# Side-chain swaps in a minibinder for a PPM-type phosphatase domain

Target sequence: MTFQYLCFDKSSGIGKYANAGGCSPVLVCPESASTSEITLSGPVLGGFKNSKFSEIELKMQPGQALVLYTDGIIETKNPDGAEIGYERFNEWLLKHYSVDAAAYYHAVYNEYLIWLTGGDAQDDLTLIMMVYRGSDAPDNAQTAI

Starting binder sequence: QYFSVVASYNGKEFLPDSPEEAEEYIEEYVDENGYYLYYEEEDEDDYYGYLAVKNGDSYSFIEIPSKGNLLTVIYVN

A model of the two together, with the target as the first chain:
């Protein structure tokens, strides 16, 4: 079993991410038209059901998305036997970005279905879209909402 | 909402129904840094992953069916 956890401070966008054996999440940055992988390189902090994990700090800015996925997506082949792969998946994540996670998911999932072209889907295909919209952090005492 | 979130497993989307329903199946786990809720007591052919999203003073829980390959917990403070 793989394990992930993610803990954010919603007002600052600072969070901690830990992974035991999972894929690296993708941070999608629409303003800079870029994606980056969240790479785990810290020391082993502890265990979960006898699995070891490492934790890192990450920072999201409003408008960025974090995408968690299993490798079943990357490994999906079209009729010619070509896998989606990391590069194409990241291109889809940037191309279809939306502040509405449902719309974002549907557009990316549609690309997956087109690639698959009616072939056999992979098992354990997890896709989580998390779009950070930011917060109305108190800047002064003018308005309480 | 600070976040817009969708989780899916094998093309099926999952949205939070209620924290009370999810808690019936979850062994609650608390450490010094907050709540982590996970589901590990399912004895059928499939495991369930958990997506727990805290927004303010409330939780949203999403069960993500899996064959034991991924357990995901999201905590927003």
């Amino acid at each position: 079993m793989t394990f992930q956890y993610l803990c954010f401070d919603k007002s600052s966008g600072i969070g901690k991410y830990a992974n035991a054996g999972g894929c690296s999440p993708v941070l999608v940055c629409p303003e800079s038209a870029s994606t980056s992988e969240i790479t785990l390189s810290g020391p082993v902090l502890g265990g979960f059901k006898n699995s070891k994990f490492s934790e890192i700090e990450l920072k999201m800015q409003p408008g960025q998305a974090l995408v968690l996925y299993t490798d079943g997506i990357i490994e999906t082949k079209n009729p010619d036997g070509a896998e989606i792969g990391y590069e194409r998946f990241n291109e889809w994540l940037l191309k279809h970005y939306s502040v509405d996670a449902a719309a974002y998911y549907h557009a990316v999932y549609n690309e997956y279905l087109i690639w698959l072209t009616g072939g056999d889907a992979q098992d354990d295909l997890t896709l989580i879209m998390m779009v950070y919209r930011g917060s109305d952090a108190p800047d002064n005492a003018q308005t309480a909402i | 909402q600070y976040f817009s979130v969708v989780a899916s497993y094998n093309g099926k989307e999952f949205l939070p129904d209620s924290p009370e329903e999810a808690e019936e199946y979850i062994e609650e786990y608390v450490d010094e840094n907050g709540y982590y809720l996970y589901y590990e007591e399912e004895d059928e052919d499939d495991y369930y992953g958990y997506l727990a999203v805290k927004n303010g003073d409330s939780y949203s829980f999403i069960e993500i069916p899996s064959k034991g390959n991924l357990l995901t917990v999201i905590y927003v403070n």

The target is a PPM-type phosphatase domain-containing protein from unclassified Candidatus Riflebacteria. The site spans two of its strands, Thr2 to Asp9 and Thr126 to Tyr132, which carry hydrophobic residues such as Phe8, Ile128 and Met130. Nearby lie a helix bearing Ala101, Ala102, Tyr105 and His106, and loops with charged Lys10, Asp123, Asp124 and Arg133.

Every structure and binding outcome here is computed, and none is measured. Each trial makes several swaps in the template, the best design so far. The first template is a 77-residue minibinder that cannot be placed on the target with confidence.

## Trial 1: E13P + Y36E + N77S

Q: Binder Glu13, Tyr36 and Asn77 sit on strands 2, 4 and 7, with no assignable contacts. Which direction does binding move with these swaps?

A: Downward, by prediction. Neither design docks convincingly, so contacts cannot explain why. The template stays.

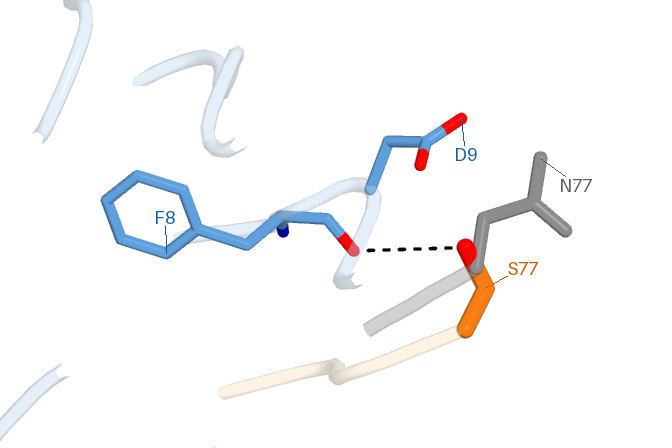
N77S near target Phe8 and Asp9, with the old side chain gray, the new one orange and target residues blue. The close-ups each come from a single predicted structure, whose polar contacts are dashed; the text goes by what most predictions agree on, which may be fewer bonds.

## Trial 2: Y2L + G11W + E40A + L71I

Q: Binder Tyr2 and Gly11 lie in loops, Glu40 and Leu71 in strands, all without known partners. Any binding penalty from swapping them?

A: Yes, a predicted penalty. There is still no reliable complex to interpret, and the swaps are dropped.

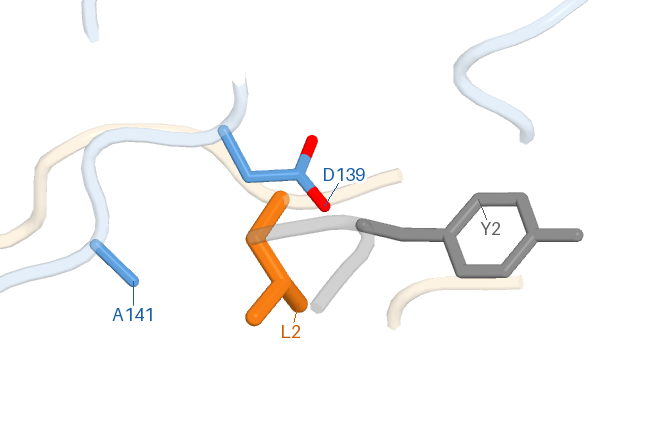
Y2L with target Asp139 and Ala141.

## Trial 3: Y9H + L15Y + Y75L

Q: Binder Tyr9 on strand 1, Leu15 in a loop and Tyr75 on strand 7 have no defined contacts. Would you expect these swaps to loosen the binder's hold?

A: No, the modelled hold tightens, and this becomes the template. The binder now docks, with strands 1 and 7 pairing along the target's strands. His9 hydrogen-bonds to target Thr126, and Tyr15 rests against target Ala102. Leu75 pairs its backbone with target Gln4 and nestles against Thr126 and Ile128. Leucine may fit where tyrosine is too bulky, though the swaps share the credit.

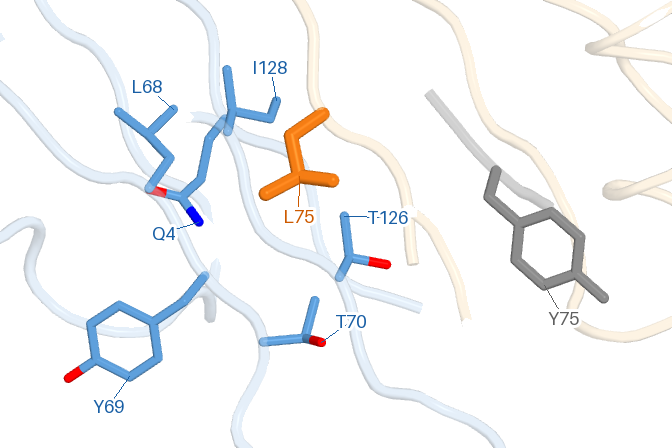
Y75L among target Gln4, Thr126 and Ile128.

## Trial 4: S4V + E13V + D31E

Q: Binder Ser4 hydrogen-bonds to target Ala101, Val131 and Arg133, Glu13 meets target Tyr105 and His106, and Asp31 has no steady partner. Is this set expected to enhance or reduce affinity?

A: It is expected to reduce it, so the template stands. Docking becomes uncertain. Valine cannot form side-chain hydrogen bonds, but no single swap can be blamed.

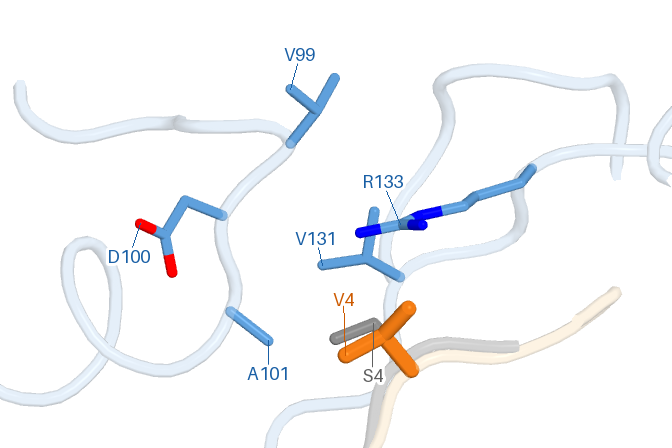
S4V beside target Ala101, Val131 and Arg133.

## Trial 5: H9F + Y15R + Y36M + E41Q

Q: Binder His9 bonds to target Thr126, Tyr15 touches target Ala102, Glu41 forms a salt bridge with target Lys10, and Tyr36 lacks a stable contact. Which way does binding move?

A: Predicted binding stays about flat, and the template is kept. Phe9 leans on target Thr126, Arg15 only grazes target Ala102, and the salt bridge disappears. The lost polar contacts may be dispensable, or offset by new packing.

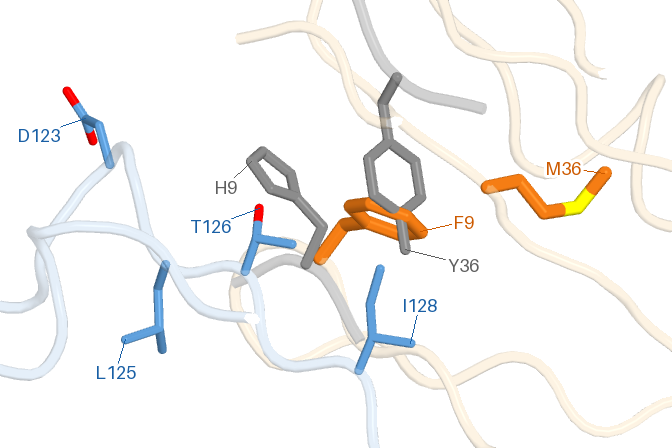
H9F and Y36M, with target Asp123, Thr126 and Ile128.

## Trial 6: F3V + Y15K + V73A + N77S

Q: Binder Phe3 lies against target Phe8, Lys10 and Tyr132, and Tyr15 against target Ala102. Val73 and Asn77 pair with target Leu6 and Thr2. Any binding penalty here?

A: Yes, a computed penalty, and the set is discarded. The binder loses its defined position, perhaps because shrinking Phe3 and Val73 removes hydrophobic surface from both pairing strands.

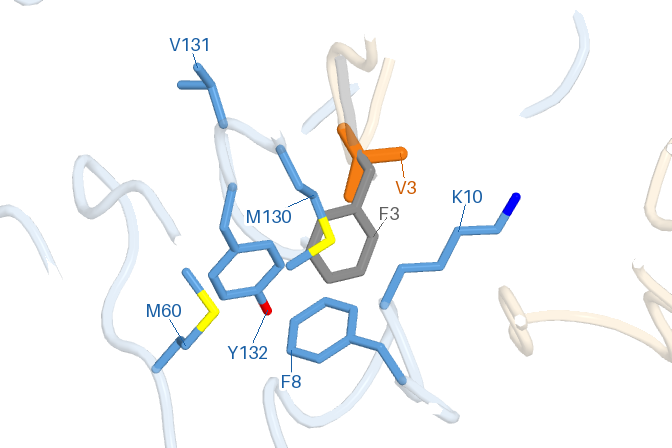
F3V among target Phe8, Lys10 and Tyr132.

## Trial 7: Y2F + N10V + V76N

Q: Binder Tyr2 touches the target's loops around Lys10 and Gly134, Asn10 bonds to the target backbone at Asp123 and Leu125, and Val76 covers target Met1 and Phe3. Would you expect the hold to loosen?

A: Yes, the predicted hold loosens greatly, and the template stays. No trustworthy complex emerges. Losing Asn10's bonding amide and making position 76 polar are both plausible costs.

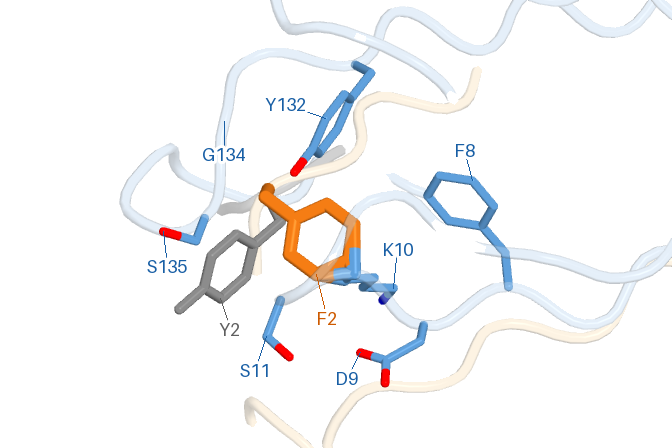
Y2F near target Lys10, Ser11 and Gly134.

## Trial 8: Y2F + E41R + L71N

Q: Binder Tyr2, Glu41 and Leu71 all contact target Lys10, and Leu71 also pairs with target Phe8. Should these swaps enhance or reduce affinity?

A: They are expected to reduce it and are dropped. Placement is again unclear. Arginine could repel target Lys10, and asparagine generally suits a strand less well than leucine.

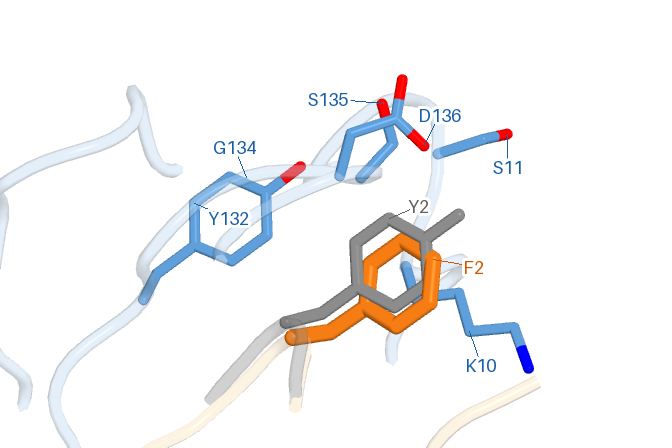
Y2F with target Lys10, Tyr132 and Ser135.

## Trial 9: Y2A + D31E + L51F + P65E

Q: Binder Tyr2 touches target Lys10, Ser11, Gly134 and Ser135 and pairs with Arg133. Binder Asp31, Leu51 and Pro65 have no steady partners. Where does binding go?

A: Sharply upward in the prediction, giving a new template. Ala2 keeps the backbone bond and the contact with target Lys10. Elsewhere, binder Phe3 reaches target Met60, while Tyr15 and Asn55 hydrogen-bond to target His106 and Asp124. A smaller residue 2 may let the binder settle, and removing proline from strand 6 may help its fold, but these effects cannot be separated.

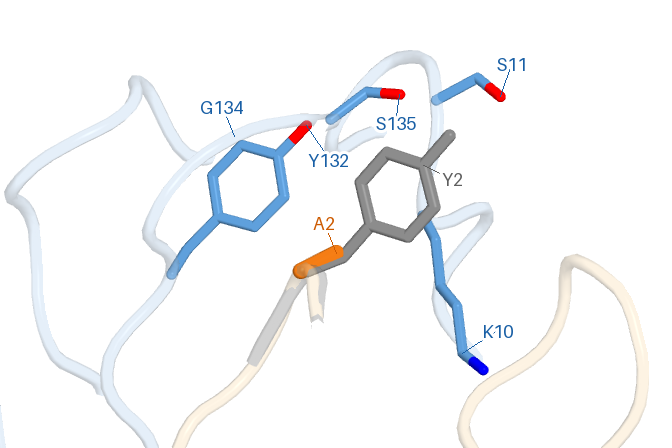
Y2A beside target Lys10, Ser11 and Gly134.

## Trial 10: A7T + S60H + S66P + L75I

Q: Binder Ala7 and Leu75 both touch target Ile128, Ser60 brushes target Asp124, and Ser66 bonds to target Lys10. Any penalty from these swaps?

A: Yes, a large predicted one, so the template holds. The complex becomes uncertain. Threonine and isoleucine branch close to the backbone and might crowd target Ile128, while proline could disrupt binder strand 6.

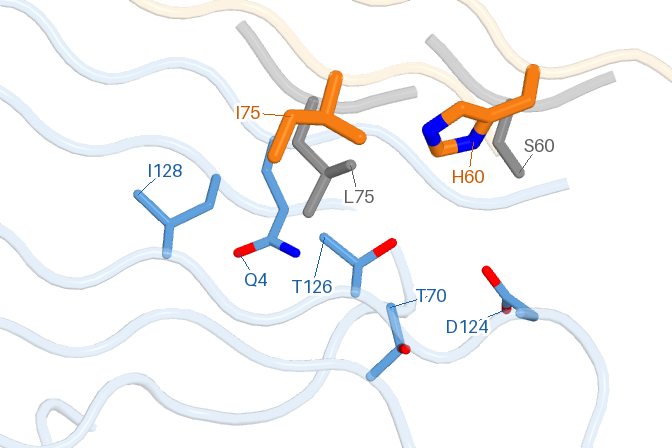
L75I and S60H with target Gln4, Asp124 and Ile128.

## Trial 11: A7M + E13V + T72L + V73L

Q: Binder Ala7, Glu13 and Thr72 touch target Ile128, Tyr105 and Tyr5, respectively. Val73 pairs with target Leu6 and also meets Ile128. Would you expect a looser hold?

A: Yes, far looser as modelled, and the set is rejected. The backbone bond to target Leu6 shifts from binder position 73 to 72, and binder Ser8 loses its bond to target Tyr105. Met7 and Leu73 both press on target Ile128, so their bulk may disturb the strand pairing.

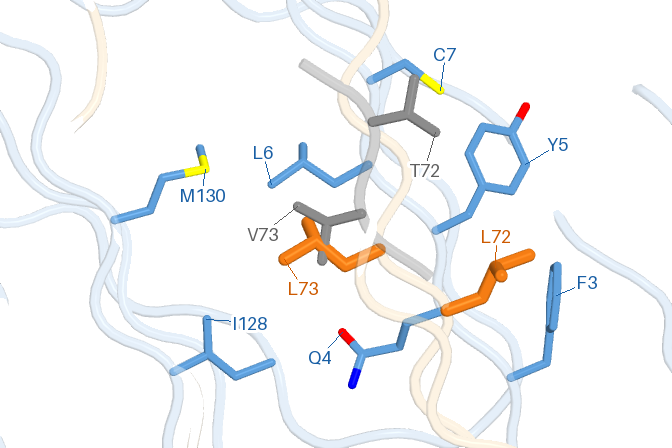
V73L and T72L along target Tyr5, Leu6 and Ile128.

## Trial 12: A2P + S4V + V53K

Q: Binder Ala2 meets target Lys10 and Arg133, Ser4 bonds to target Ala101 and Val131, and Val53 has no lasting contact. Is this set affinity-enhancing or affinity-reducing?

A: It is expected to be strongly reducing, and the template stays. Pro2 and Val4 keep their backbone bonds and add packing. Lys53 skims target Asp123 and Asp124, while binder Asn55 and Asp45 lose hydrogen bonds. These changes do not clearly explain so large a drop.

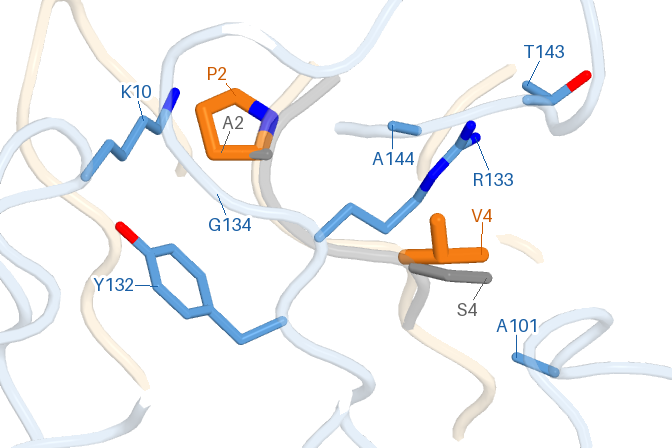
S4V and A2P near target Lys10, Ala101 and Arg133.

## Trial 13: F3M + E13D + N69K

Q: Binder Phe3 sits among target Phe8, Lys10, Met60 and Tyr132. Glu13 touches target Tyr105, and Asn69 bonds to target Asp9, Lys10 and Ser11. Which direction does binding move?

A: Essentially nowhere, by prediction, so the template remains. Met3 covers much of the same patch, Asp13 bonds to target Tyr105 and His106, and Lys69 forms a salt bridge with target Asp9. Each replacement seems to do a comparable job.

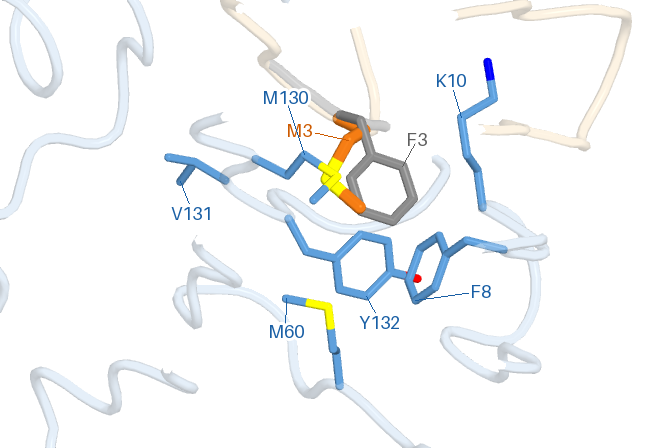
F3M among target Phe8, Met130 and Tyr132.

## Trial 14: A7L + N10L + L75I + N77M

Q: Binder Ala7 and Leu75 meet target Ile128. Asn10 bonds to target Asp124 and Leu125, and Asn77 to target Thr2 and Asp124. Any binding penalty?

A: Yes, a heavy computed penalty, and the swaps are dropped. Leu7 and Ile75 still touch target Ile128, but Leu10 and Met77 lose the bonds to the target's Asp124 loop, and binder His9 loses its bond to target Thr126. Hydrophobic side chains probably suit this polar corner poorly.

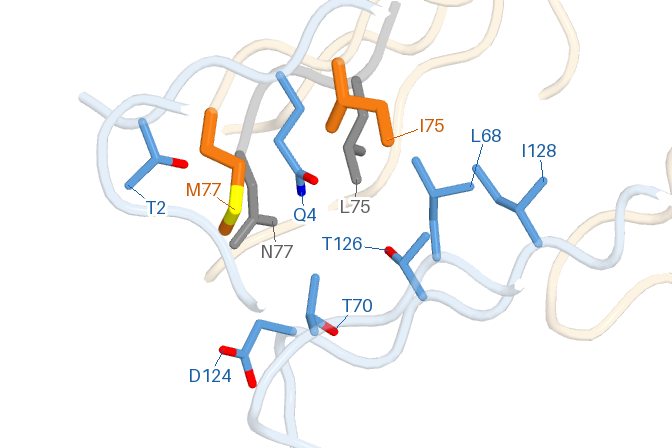
L75I and N77M with target Thr2, Thr70 and Ile128.

## Trial 15: S4V + V5I + E41Y

Q: Binder Ser4 bonds to target Ala101 and Val131, Val5 touches target Met130, and Glu41 now has no steady partner. Would you expect the hold to loosen?

A: No, it is predicted to tighten, making this the template. Val4 keeps the backbone pairing and packs against target Ala101 and Arg133. Ile5 stays on target Met130, Tyr41 makes no stable contact, and binder Asp45 gains a salt bridge to target Lys10. Better packing along strand 1 may help, but S4V also appears in losing trials 4 and 12, so it cannot simply take the credit.

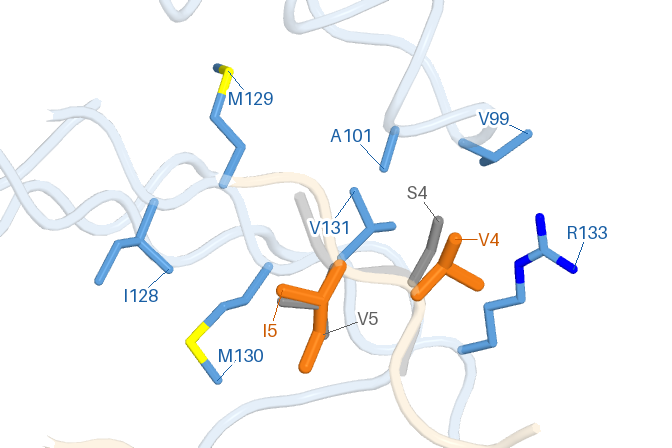
S4V and V5I beside target Ala101, Met130 and Arg133.

## Trial 16: F3N + I5F + H9L + N77F

Q: Binder Phe3 and Ile5 share target Met130, His9 bonds to target Thr126, and Asn77 pairs with target Thr2. Should affinity be enhanced or reduced?

A: A steep reduction is expected, so the template stands. The binder no longer docks reliably, possibly because polar Asn3 cannot cover the hydrophobic patch and the new phenylalanines need too much room.

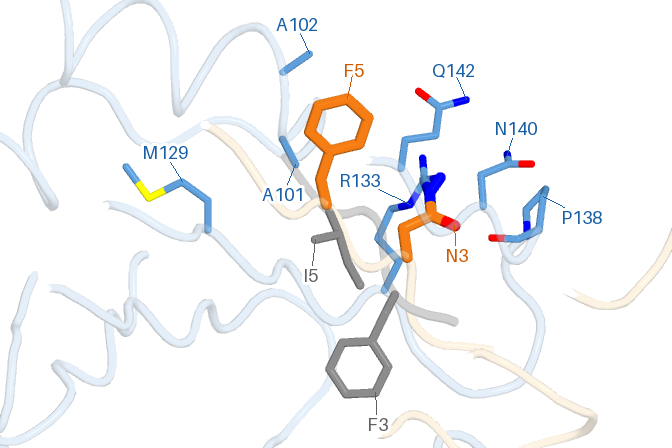
F3N and I5F with target Ala101, Met129 and Arg133.

## Trial 17: A7I + E44W + V73K

Q: Binder Ala7 touches target Ile128, Glu44 grazes target Lys10, and Val73 lies against target Leu6 and Met130. Which way does binding move?

A: Far downward in the prediction, and the set is discarded. No dependable placement remains. Burying lysine's charge among hydrophobic residues is a likely cost, as is extra bulk at position 7.

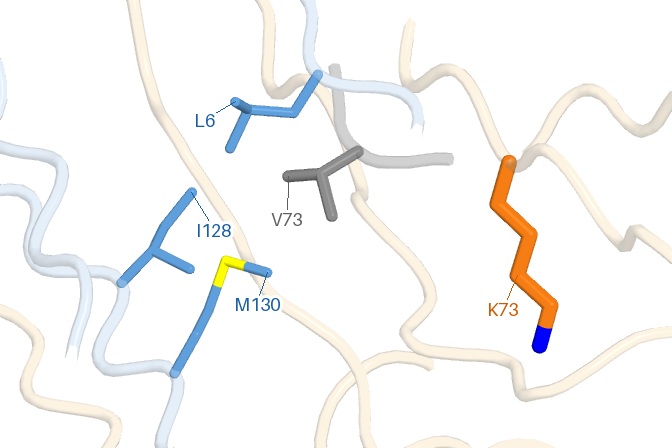
V73K with target Leu6, Ile128 and Met130.

## Trial 18: A2G + A7R + L71K

Q: Binder Ala2 and Leu71 pair with target Arg133 and Phe8, while Ala7 faces target Ile128. Any penalty from this set?

A: Yes, a severe predicted one, leaving the template unchanged. Docking is unresolved. Long, charged arginine probably fits badly against target Ile128, and glycine may make the binder's tip floppier.

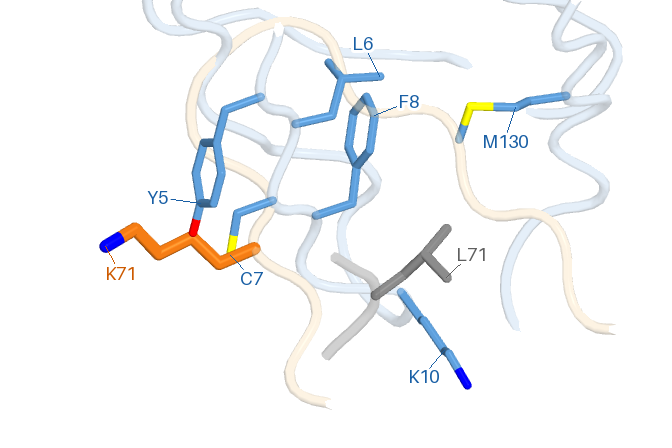
L71K near target Cys7, Phe8 and Lys10.

## Trial 19: S8I + D45Y + S60K + S66A

Q: Binder Ser8 hydrogen-bonds to target Tyr105, Asp45 and Ser66 hold target Lys10, and Ser60 brushes target Asp124. Would you expect the hold to loosen?

A: Yes, the modelled hold is much looser, and the swaps are dropped. Lys60 gains a salt bridge to target Asp124, but Ile8, Tyr45 and Ala66 give up their side-chain polar contacts, and binder Asn69 loses bonds to target Asp9 and Ser11. Those losses apparently outweigh the gain.

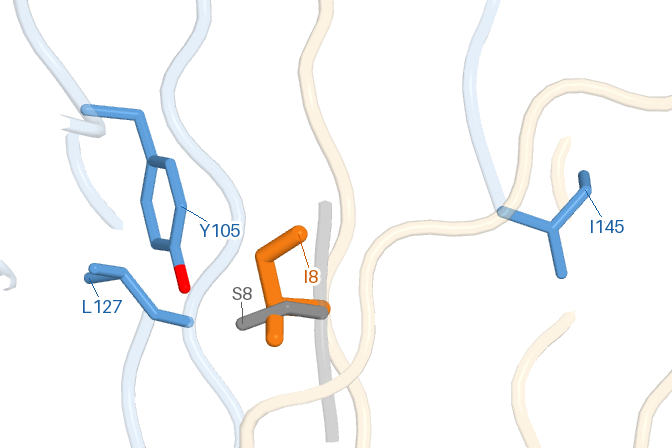
S8I beside target Tyr105 and Leu127.

## The resulting design

The best design comes from trial 15 and is predicted to bind far better than the start. It carries Y9H + L15Y + Y75L, then Y2A + D31E + L51F + P65E, then S4V + V5I + E41Y.

Final sequence: QAFVIVASHNGKEFYPDSPEEAEEYIEEYVEENGYYLYYEYEDEDDYYGYFAVKNGDSYSFIEIESKGNLLTVILVN

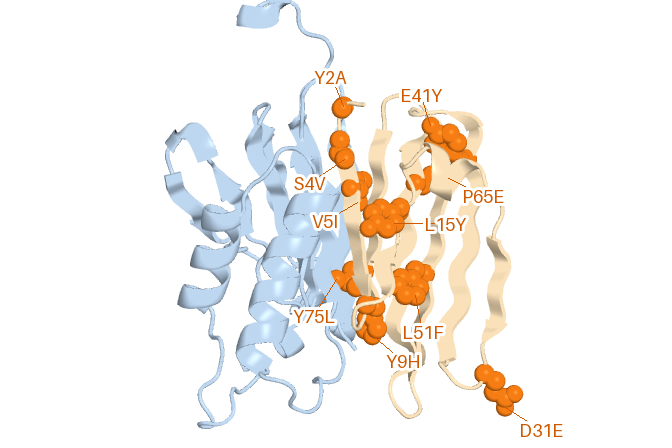
The whole final complex, with the target pale blue, the binder pale orange and side chains that differ from the start as orange spheres.

## What this target wants

The predictions favor a binder whose residues 2 to 10 and 69 to 77 pair with the target's backbone. Because swaps always come in groups, preferences at single positions are inferences.

On the binder's hydrophobic surface, they favor alanine at 2, phenylalanine or methionine at 3, valine and isoleucine together at 4 and 5, and Ala7, Val73 and Leu75 around target Ile128 and Met130. Every set that enlarges Ala7 fares far worse.

At the rim, they favor hydrogen-bonding side chains: Ser8 by target Tyr105, Asn10 and Asn77 toward the target's Asp124 loop, and Asp45, Ser66 and Asn69 around target Lys10. They disfavor making that rim hydrophobic, shrinking binder position 3, or adding bulk or charge at binder positions 7 and 73.